Mutating an antibody Fv against a DUF4160 protein

The target is a DUF4160 domain-containing protein from Pseudomonadota: MPTLATFSTFVIRMYFEDHNPPHVHVVGPEFAAKVVIADGRVIRGALPARAEREAADWIAANRALLMAKWAEFQ

The starting Fv, with heavy chain (HC) and light chain (LC) each numbered sequentially: VH: QVQLKESGPGLVAPSQSLSITCTVSGFSPTSIIASWIRQPPGKGLEWLGVITKAGTAYYNSAFLSRLSISKDNSKSQVFLKMNSLQTDDTAIYYCVRRVSGSSVVWGAGTTVTVSS VL: DVLMTQTPLSLPVSLGDQASISCRSSQSLGDPLEPGFLEWYLQKPGQSPQLLIYKVSNRASGVPDRFSGSGSGTDFTLKINRVEAEDLGLYYCFQNFDYSHTFGGGTKLEIK

Predicted structure:
């Protein structure tokens, strides 16, 4: 399972051969969302406010790595 | 149309290494991606590994110690190397490429027989 | 690795029958937003395999609508509404969820 980061209440995953735009999945016990790598925007699903901030901050700090991983998984 | 053609040695002695080349043709991609899958005689399909656009390879965990996948984008070729062959490595070896989410292209396969 | 268990191993049918093939994975092949990273392939006699279904339920290009895929989590099914002679062969499920991808053991669809 391509888990890229683990947090206290969620994980960040990237799946092989996923659809554009480049995104990750933020998955917790009772929530899931697709979050765009370029700007941290939620495009499907929903996140609690704290998880959304933590995921967006981590994505922003790791944007170049995530875009490289997206290209690898295509 | 994307086409894949495998080229291998045919017959290999036990304990030797296998090398197979997959040549990709049909249009000119800037970077190639391919998977390797094999099928022993009368048996099912076995995924061996993949090489990504960036050149990173991922392998079936059972083969990690003896399998290597590499490529040469300038020649549109992907390479499979497998060490320490045994008779149960006898199979048809396929290279396979996903062209889109809904479309996958397989080579015709190359038969490798491992025998004394 | 993710283990993929197909049943039945052999499925004898008459032409025009409905056929159903089951695939079970040792772990979930998706998340709440994705039905699963599960594909179905058909290998006709003497041919290389061909993609039938991707992401559980999407027919690949050129695949007739008598083929349908369903399921989620760990349980997946391929159905053929009315079997035709060209549908005979070996069927495989395949997961591309994990780094190490896995085929099921195969199901032979054959005439009674």
């Amino acid at each position: 399972m391509p888990t890229l980061a683990t947090f206290s209440t969620f994980v960040i995953r990237m799946y092989f051969e996923d659809h554009n735009p480049p995104h990750v999945h933020v998955v917790g016990p009772e929530f899931a969302a697709k979050v765009v790598i370029a700007d941290g925007r939620v495009i499907r699903g929903a996140l609690p406010a704290r998880a959304e901030r933590e995921a967006a901050d981590w994505i922003a700090a790791n944007r170049a790595l995530l875009m490289a991983k997206w290209a690898e998984f295509q | 149309q994307v086409q894949l053609k495998e080229s291998g040695p045919g017959l290999v002695a036990p304990s030797q290494s296998l090398s197979i080349t997959c040549t990709v043709s049909g249009f000119s991609p800037t970077s190639i991606i391919a998977s390797w899958i094999r099928q022993p005689p009368g048996k099912g399909l076995e995924w061996l590994g993949v090489i990504t656009k960036a050149g990173t390879a991922y392998y079936n965990s059972a083969f990690l110690s003896r399998l290597s996948i590499s490529k040469d984008n300038s020649k549109s070729q992907v390479f499979l190397k497998m060490n320490s062959l045994q008779t149960d490595d006898t199979a048809i070896y396929y290279c396979v490429r996903r062209v889109s989410g809904s479309s996958v292209v397989w080579g015709a396969g190359t038969t490798v027989t491992v025998s004394s | 690795d993710v283990l993929m268990t197909q049943t039945p191993l052999s499925l004898p049918v008459s032409l025009g029958d409905q056929a159903s093939i089951s695939c079970r994975s040792s772990q979930s092949l998706g998340d709440p937003l994705e039905p699963g990273f599960l594909e179905w392939y058909l290998q006709k006699p003497g041919q290389s395999p061909q993609l039938l279904i991707y992401k559980v339920s999407n027919r690949a290009s050129g695949v007739p609508d008598r083929f349908s895929g369903s399921g989620s989590g760990t349980d997946f099914t391929l159905k053929i509404n009315r079997v035709e002679a060209e549908d005979l062969g070996l069927y495989y499920c395949f997961q591309n969820f994990d780094y190490s991808h896995t085929f099921g053991g195969g199901t032979k669809l054959e005439i009674k």

All structures and binding outcomes here are computer predictions, not measurements.

1. Q: Would LC Leu33Ser with LC Asp98Thr be a step backward for this binder? A: Yes, predicted binding worsens. In the parent, LC Leu33 in CDR-L1 rests against target Ala32, Ala33 and Arg44, while LC Asp98 in CDR-L3 hydrogen-bonds to the backbone of target Met1. The mutant cannot be placed reliably. Losing either the hydrophobic bulk or the carboxylate could be responsible.

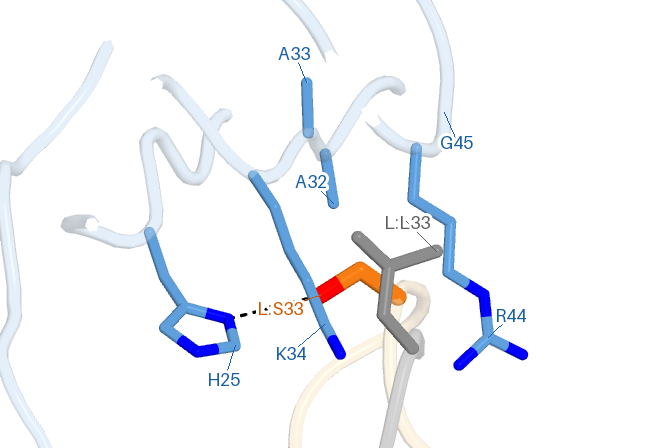
LC Leu33Ser near target Ala32, Ala33 and Arg44, with the old side chain gray, the new one orange and target residues blue. The close-ups each come from a single predicted structure, whose polar contacts are dashed; the description keeps to bonds found in a majority of the models.

2. Q: Is predicted binding lower or higher after LC Leu33Ile? A: Neither; essentially the same. Isoleucine keeps the packing on target Ala32 and Ala33, adds target Lys34, and meets target Arg44 through a backbone hydrogen bond. A similar hydrophobic side chain seems to serve equally well, and the parent stays.

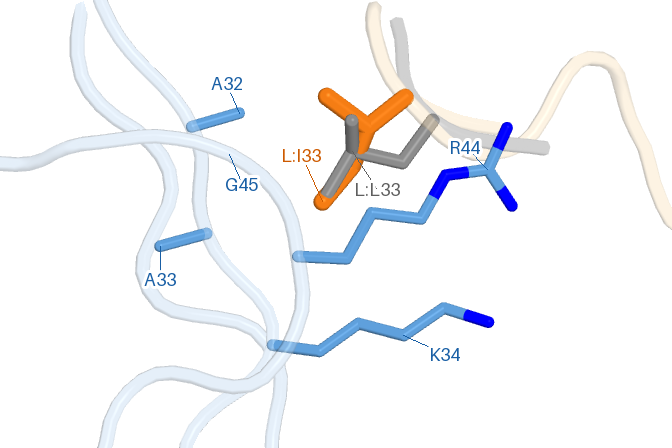
LC Leu33Ile beside target Ala32, Ala33, Lys34 and Arg44.

3. Q: Would LC Phe37Ile hurt how this binder sticks to the target? A: Yes, it is predicted to hurt. The parent's phenylalanine, in CDR-L1, lies against target Tyr15, and the mutant has no dependable pose. A shorter, branched side chain probably cannot replace a flat ring against that tyrosine.

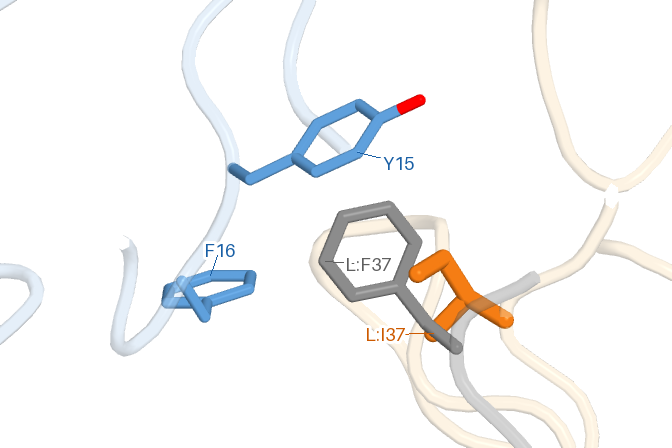
LC Phe37Ile with target Tyr15 and Phe16.

4. Q: Is HC Lys53Asp with LC Asp31Asn likely to be harmful to binding? A: Yes, likely very harmful. HC Lys53 in CDR-H2 only grazes target Ala71, whereas LC Asp31 hydrogen-bonds to target Tyr15 and His25 and packs against target Val27. Neutralizing that well-connected carboxylate is a natural suspect, but the mutant's pose is uncertain and the HC charge reversal may also matter.

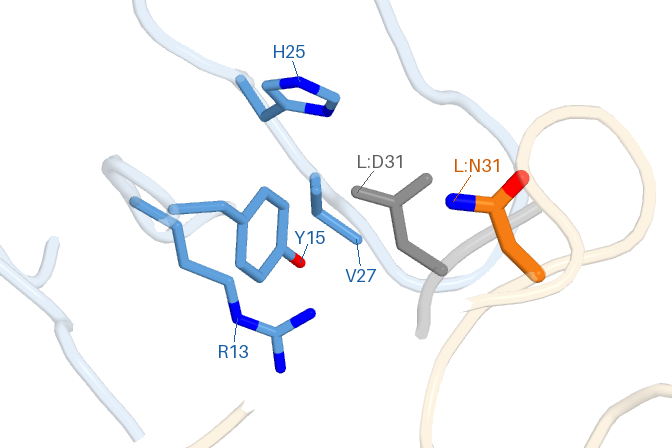
LC Asp31Asn, laid onto the parent's pose, with target Arg13, Tyr15, His25 and Val27.

5. Q: If we introduce LC Asp31Thr, Pro32Phe and Glu34Arg, does binding go down? A: Yes, it drops steeply in the prediction, and no trustworthy pose emerges. These CDR-L1 mutations remove the carboxylate bonded to target Tyr15 and His25, replace the proline resting on target Ala32, and put a positive charge where glutamate paired with target Lys34. Any of them could contribute.

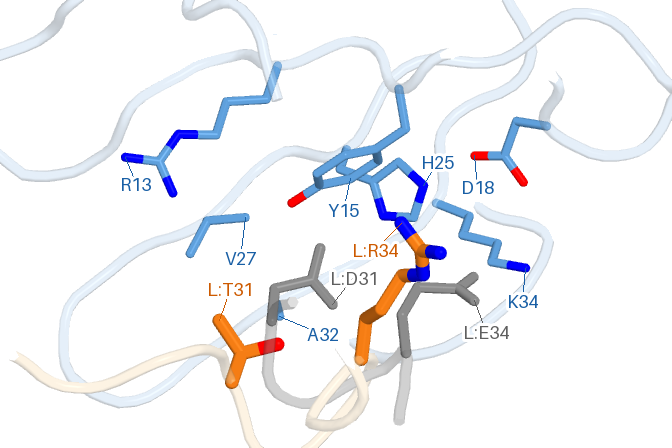
LC Glu34Arg and Asp31Thr among target Tyr15, Asp18, His25 and Lys34.

6. Q: Would LC Glu34Asp be a step backward? A: No, the prediction is more like standing still. The shorter acid stops packing on target His25 but retains the salt bridge to target Lys34, and still sits near the like-charged target Asp18. Charge appears to matter more than length here. The parent stays.

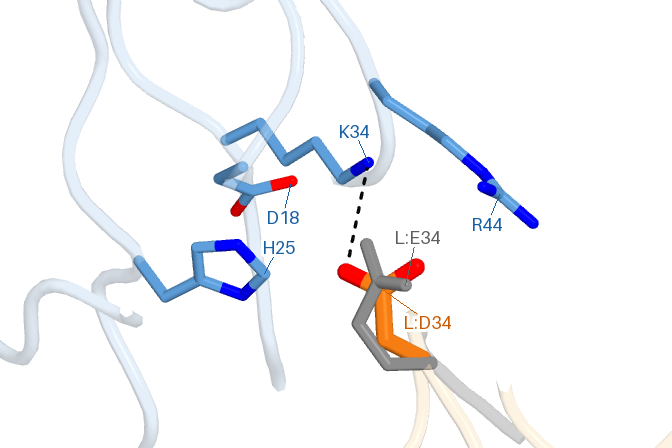
LC Glu34Asp with target Asp18, His25 and Lys34.

7. Q: Is modelled binding lower or higher after LC Phe97Tyr with LC Tyr99His? A: Neither; about the same. In CDR-L3, LC Tyr97 keeps a ring on target Tyr15 while trading target Met1 for Pro2. LC His99 lets go of target Pro2 but still touches target Phe16 and Phe73. Ring-for-ring exchanges seem tolerated, though neither is carried forward.

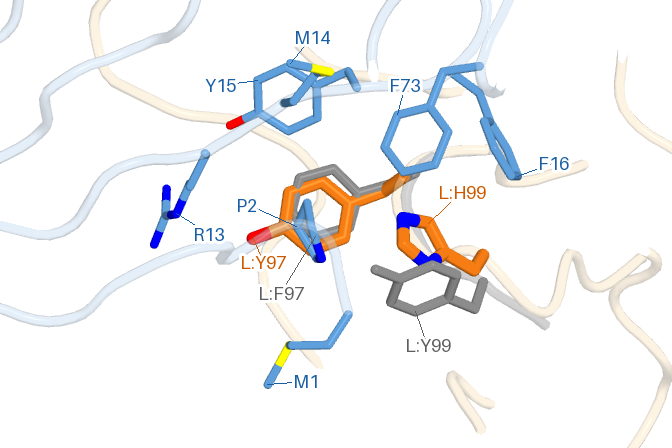
LC Tyr99His and Phe97Tyr with target Met1, Pro2, Tyr15, Phe16 and Phe73.

8. Q: Would LC Phe97Lys hurt how the binder sticks? A: Yes, it is expected to hurt. Phenylalanine covers target Met1 and Tyr15; with lysine, the complex cannot be modelled with confidence. A flexible, charged chain is presumably a poor substitute for a ring on this largely nonpolar patch.

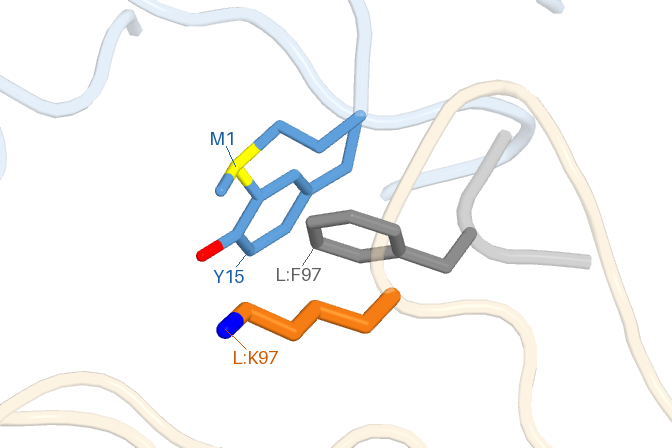
LC Phe97Lys with target Met1 and Tyr15.

9. Q: Is LC Asn96Arg likely to be harmful? A: No, likely beneficial. This CDR-L3 asparagine hardly reaches target Phe16 and Glu17. Arginine hydrogen-bonds to the backbone of target Phe16 and forms a salt bridge with target Glu17, so its length and positive charge plausibly put an underused position to work. Elsewhere, HC Ala54 gains contact with target Glu72. This mutant becomes the parent.

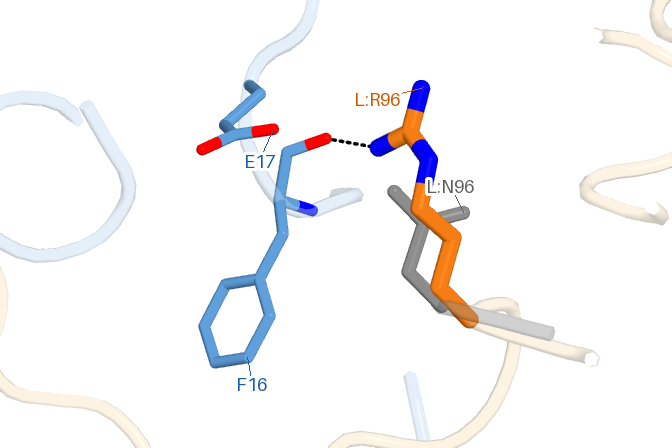
LC Asn96Arg with target Phe16 and Glu17.

10. Q: If we introduce LC Phe97Met, does binding go down? A: Yes, the model says it drops. Phenylalanine in the current parent packs on target Pro2 and Tyr15. Methionine reaches target Met1 and Tyr15 and makes a backbone hydrogen bond with the former, but neighboring LC Asp98 loses its own bond to target Met1. Taken with the lysine and tyrosine results, this suggests that the position needs a ring, not just hydrophobicity.

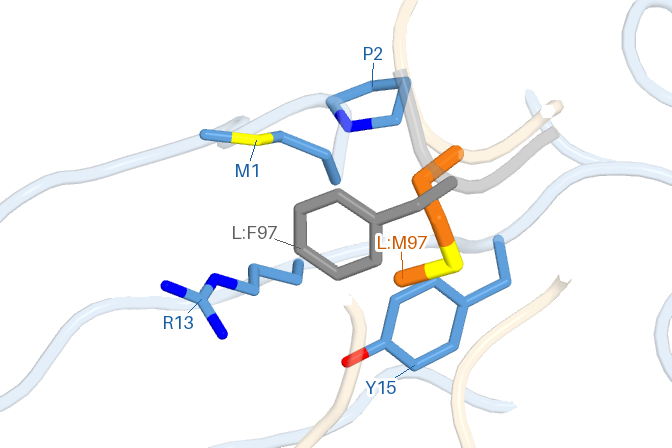
LC Phe97Met with target Met1, Pro2 and Tyr15.

11. Q: Would HC Thr52Ser with HC Tyr58Arg be a step backward? A: No, a predicted step forward. In CDR-H2, serine preserves threonine's packing and hydrogen bond with target Glu72. Arginine stays on target Phe16 but gives up tyrosine's contacts with target Glu72 and Phe73. Elsewhere, HC Ala54 reaches target Ala71 and LC Phe37 reaches target Asp18. The contacts do not clearly explain the gain or single out either mutation. Both enter the parent.

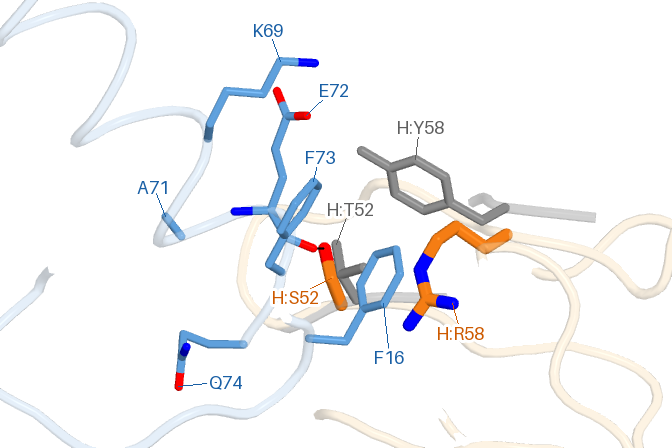
HC Tyr58Arg and Thr52Ser with target Phe16, Ala71, Glu72 and Phe73.

12. Q: Is computed binding lower or higher after HC Lys53Tyr, LC Gly30Ala and LC Leu33Val? A: Much lower. HC Tyr53 keeps lysine's contacts with target Gln74, and LC Val33 still covers target Ala32 and Ala33. LC Ala30, however, lacks glycine's backbone hydrogen bond to target Arg13, and HC Arg98 loses its packing on target Glu17. CDR-L1 may need glycine's flexibility, but this combination cannot establish that.

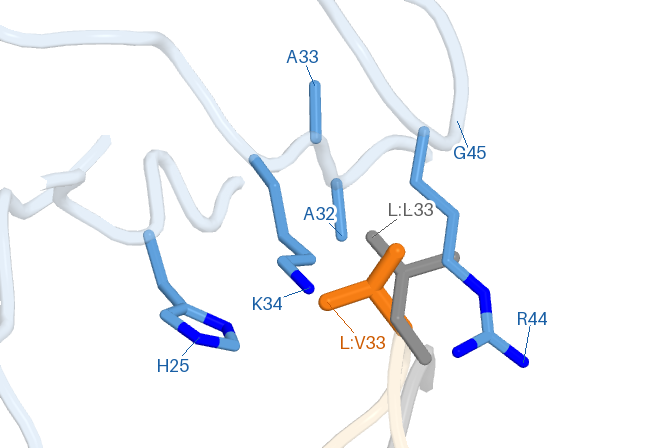
LC Leu33Val with target His25, Ala32, Ala33, Lys34 and Arg44.

13. Q: Would HC Ile33Val, HC Ala54Val and LC Tyr99Glu hurt how the binder sticks? A: No, together they should actually help, by the prediction. HC position 33, in CDR-H1, only brushes target Gln74 either way. HC Val54 offers more nonpolar surface to the same target Ala71 and Glu72, while LC Glu99 keeps target Phe16 and releases target Pro2. HC Ser52 loses its hydrogen bond to target Glu72, so the contacts leave the gain unexplained. All three are carried forward.

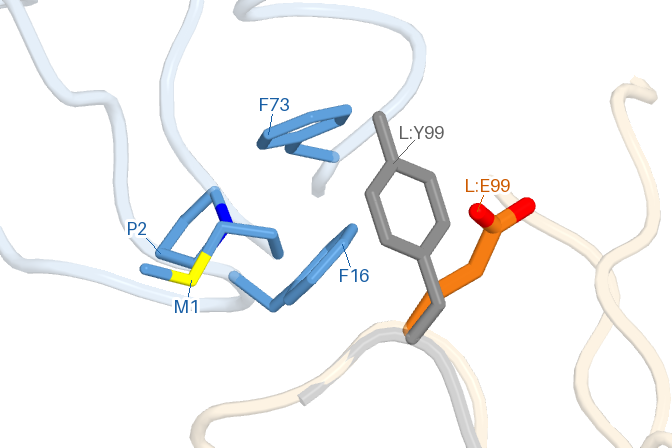
LC Tyr99Glu with target Pro2, Phe16 and Phe73.

14. Q: Is LC Arg96Phe likely to be harmful? A: Yes, likely severely so. Arginine in this parent hydrogen-bonds to the backbone at target Phe16 and Glu17. Phenylalanine packs on the same residues but cannot donate such bonds, and LC Gly30 also loses its link to target Arg13. Filling the space is apparently no substitute for polar pairing.

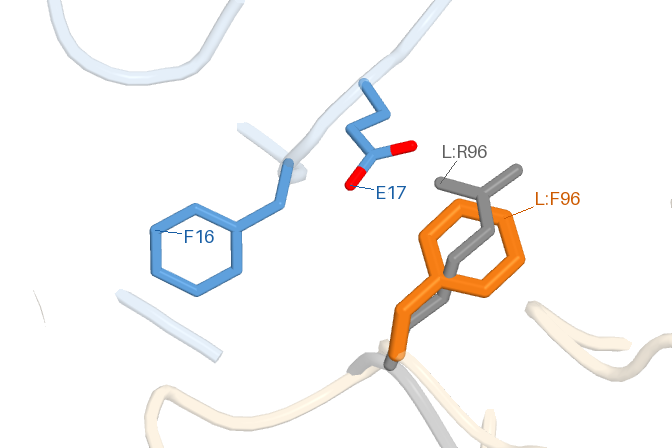
LC Arg96Phe with target Phe16 and Glu17.

15. Q: If we introduce HC Ser52Thr, HC Val54Ala and LC Arg96Asn, does binding go down? A: Yes, predicted binding falls with this return to three starting residues. HC Thr52 and Ala54 both still touch target Glu72, and the alanine adds a backbone hydrogen bond with target Ala71. LC Asn96 bonds to target Glu17 but not to the backbone of target Phe16. That fits arginine's earlier benefit, although the HC mutations may share responsibility.

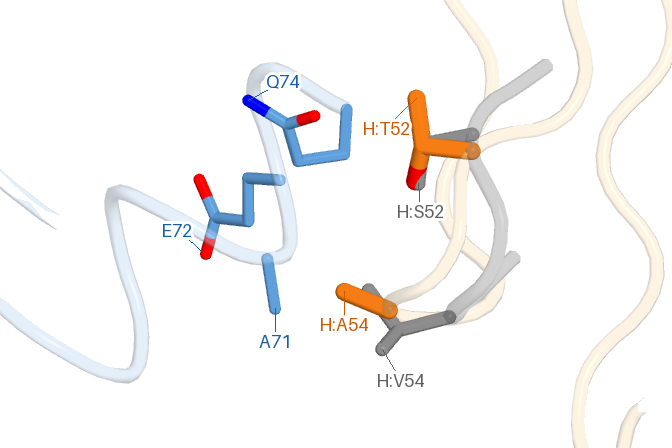
HC Val54Ala and Ser52Thr with target Ala71, Glu72 and Gln74.

16. Q: Would HC Ser52Pro with LC Phe37Leu be a step backward? A: Yes, a large one in the model. Proline still meets target Glu72, but nearby HC Lys53 and Thr56 lose their packing on target Gln74 and Glu72, respectively. Leucine keeps target Tyr15 and loses target Asp18. Proline may distort CDR-H2, and the missing ring echoes LC Phe37Ile; the two effects cannot be separated.

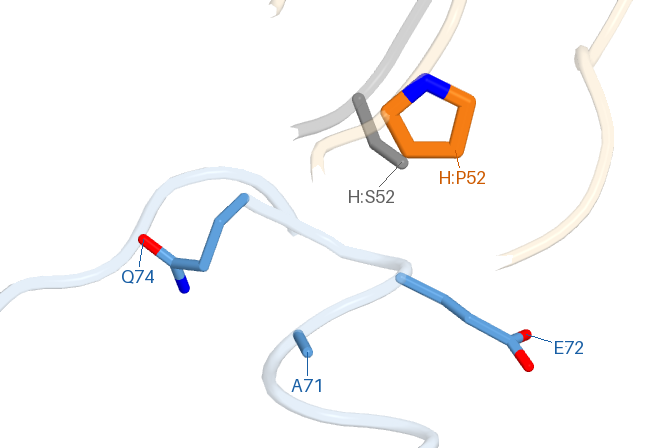
HC Ser52Pro with target Ala71, Glu72 and Gln74.

17. Q: Is expected binding lower or higher after LC Leu33Trp, Phe37Trp and Lys55Tyr? A: Neither; essentially unchanged. LC Trp33 shifts to target Glu30 and Phe31 while keeping target Ala32, and LC Trp37 preserves the packing on target Tyr15 and Asp18. In CDR-L2, LC Tyr55 forfeits lysine's salt bridge to target Asp18. New salt bridges, from LC Asp31 to target Arg13 and LC Glu34 to target Arg44, may compensate. The parent stays.

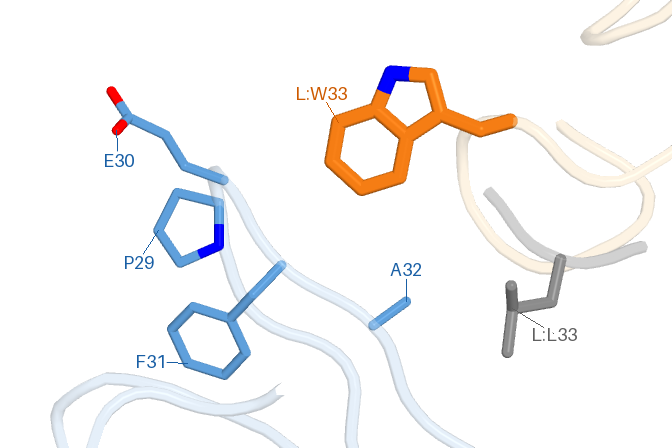
LC Leu33Trp, with the parent laid onto the new pose, beside target Glu30, Phe31 and Ala32.

18. Q: Would LC Glu34Tyr hurt how the binder sticks? A: Yes, it is predicted to hurt badly. Tyrosine keeps the packing on target His25 and replaces the like-charge encounter with target Asp18 with a hydrogen bond. But the salt bridge to target Lys34 disappears, as does the LC Gly30 bond to target Arg13. Since aspartate is tolerated here, pairing with the lysine probably outweighs relieving the repulsion.

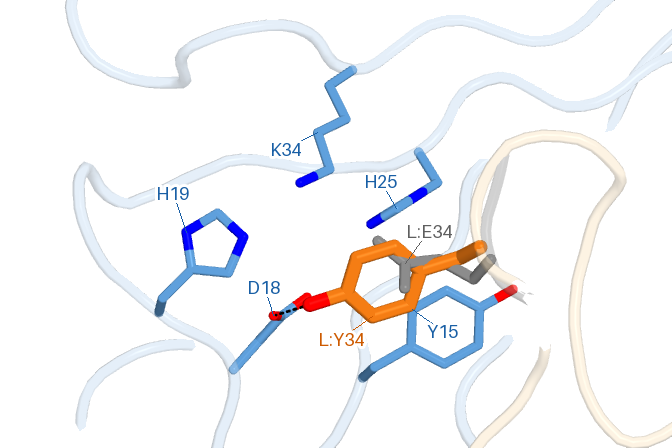
LC Glu34Tyr with target Asp18, His25 and Lys34.

The best design overall is mutant 13, which has a confidently modelled interface and is predicted to bind far better than the starting Fv. It carries HC Ile33Val, Thr52Ser, Ala54Val and Tyr58Arg, plus LC Asn96Arg and Tyr99Glu.

Its sequence: VH: QVQLKESGPGLVAPSQSLSITCTVSGFSPTSIVASWIRQPPGKGLEWLGVISKVGTARYNSAFLSRLSISKDNSKSQVFLKMNSLQTDDTAIYYCVRRVSGSSVVWGAGTTVTVSS VL: DVLMTQTPLSLPVSLGDQASISCRSSQSLGDPLEPGFLEWYLQKPGQSPQLLIYKVSNRASGVPDRFSGSGSGTDFTLKINRVEAEDLGLYYCFQRFDESHTFGGGTKLEIK

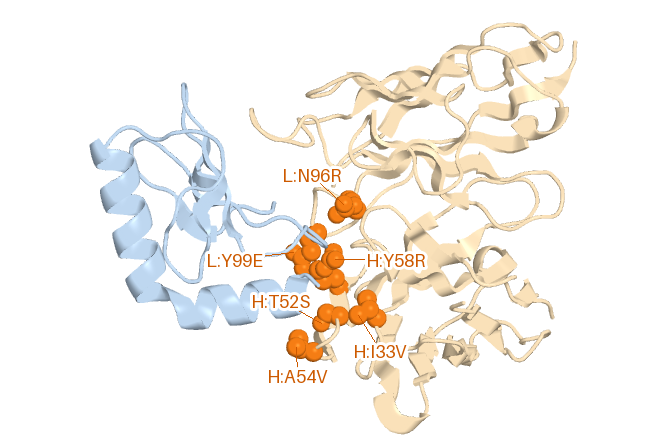
The final complex, with the target pale blue, the binder pale orange and side chains that differ from the start as orange spheres.

What does this target want from a binder? The predictions favor aromatic rings at LC 37 and 97 against target Tyr15, arginine at LC 96 for target Phe16 and Glu17, and an acid at LC 34 opposite target Lys34. LC 33 appears to accept several sizeable hydrophobic side chains near target Ala32.

On evidence from combined mutations only, they also favor keeping LC Gly30 by target Arg13 and LC Asp31 by target Tyr15 and His25. The same caution applies to HC Ser52 and Val54 against target Glu72, and HC Arg58 against target Phe16. HC Arg98, never mutated, supplies a salt bridge to target Glu17.

The predictions argue against replacing the rings at LC 37 and 97 with nonaromatic side chains, against trading the charges at LC 34 and 96 for aromatic bulk, and, less certainly, against proline at HC 52.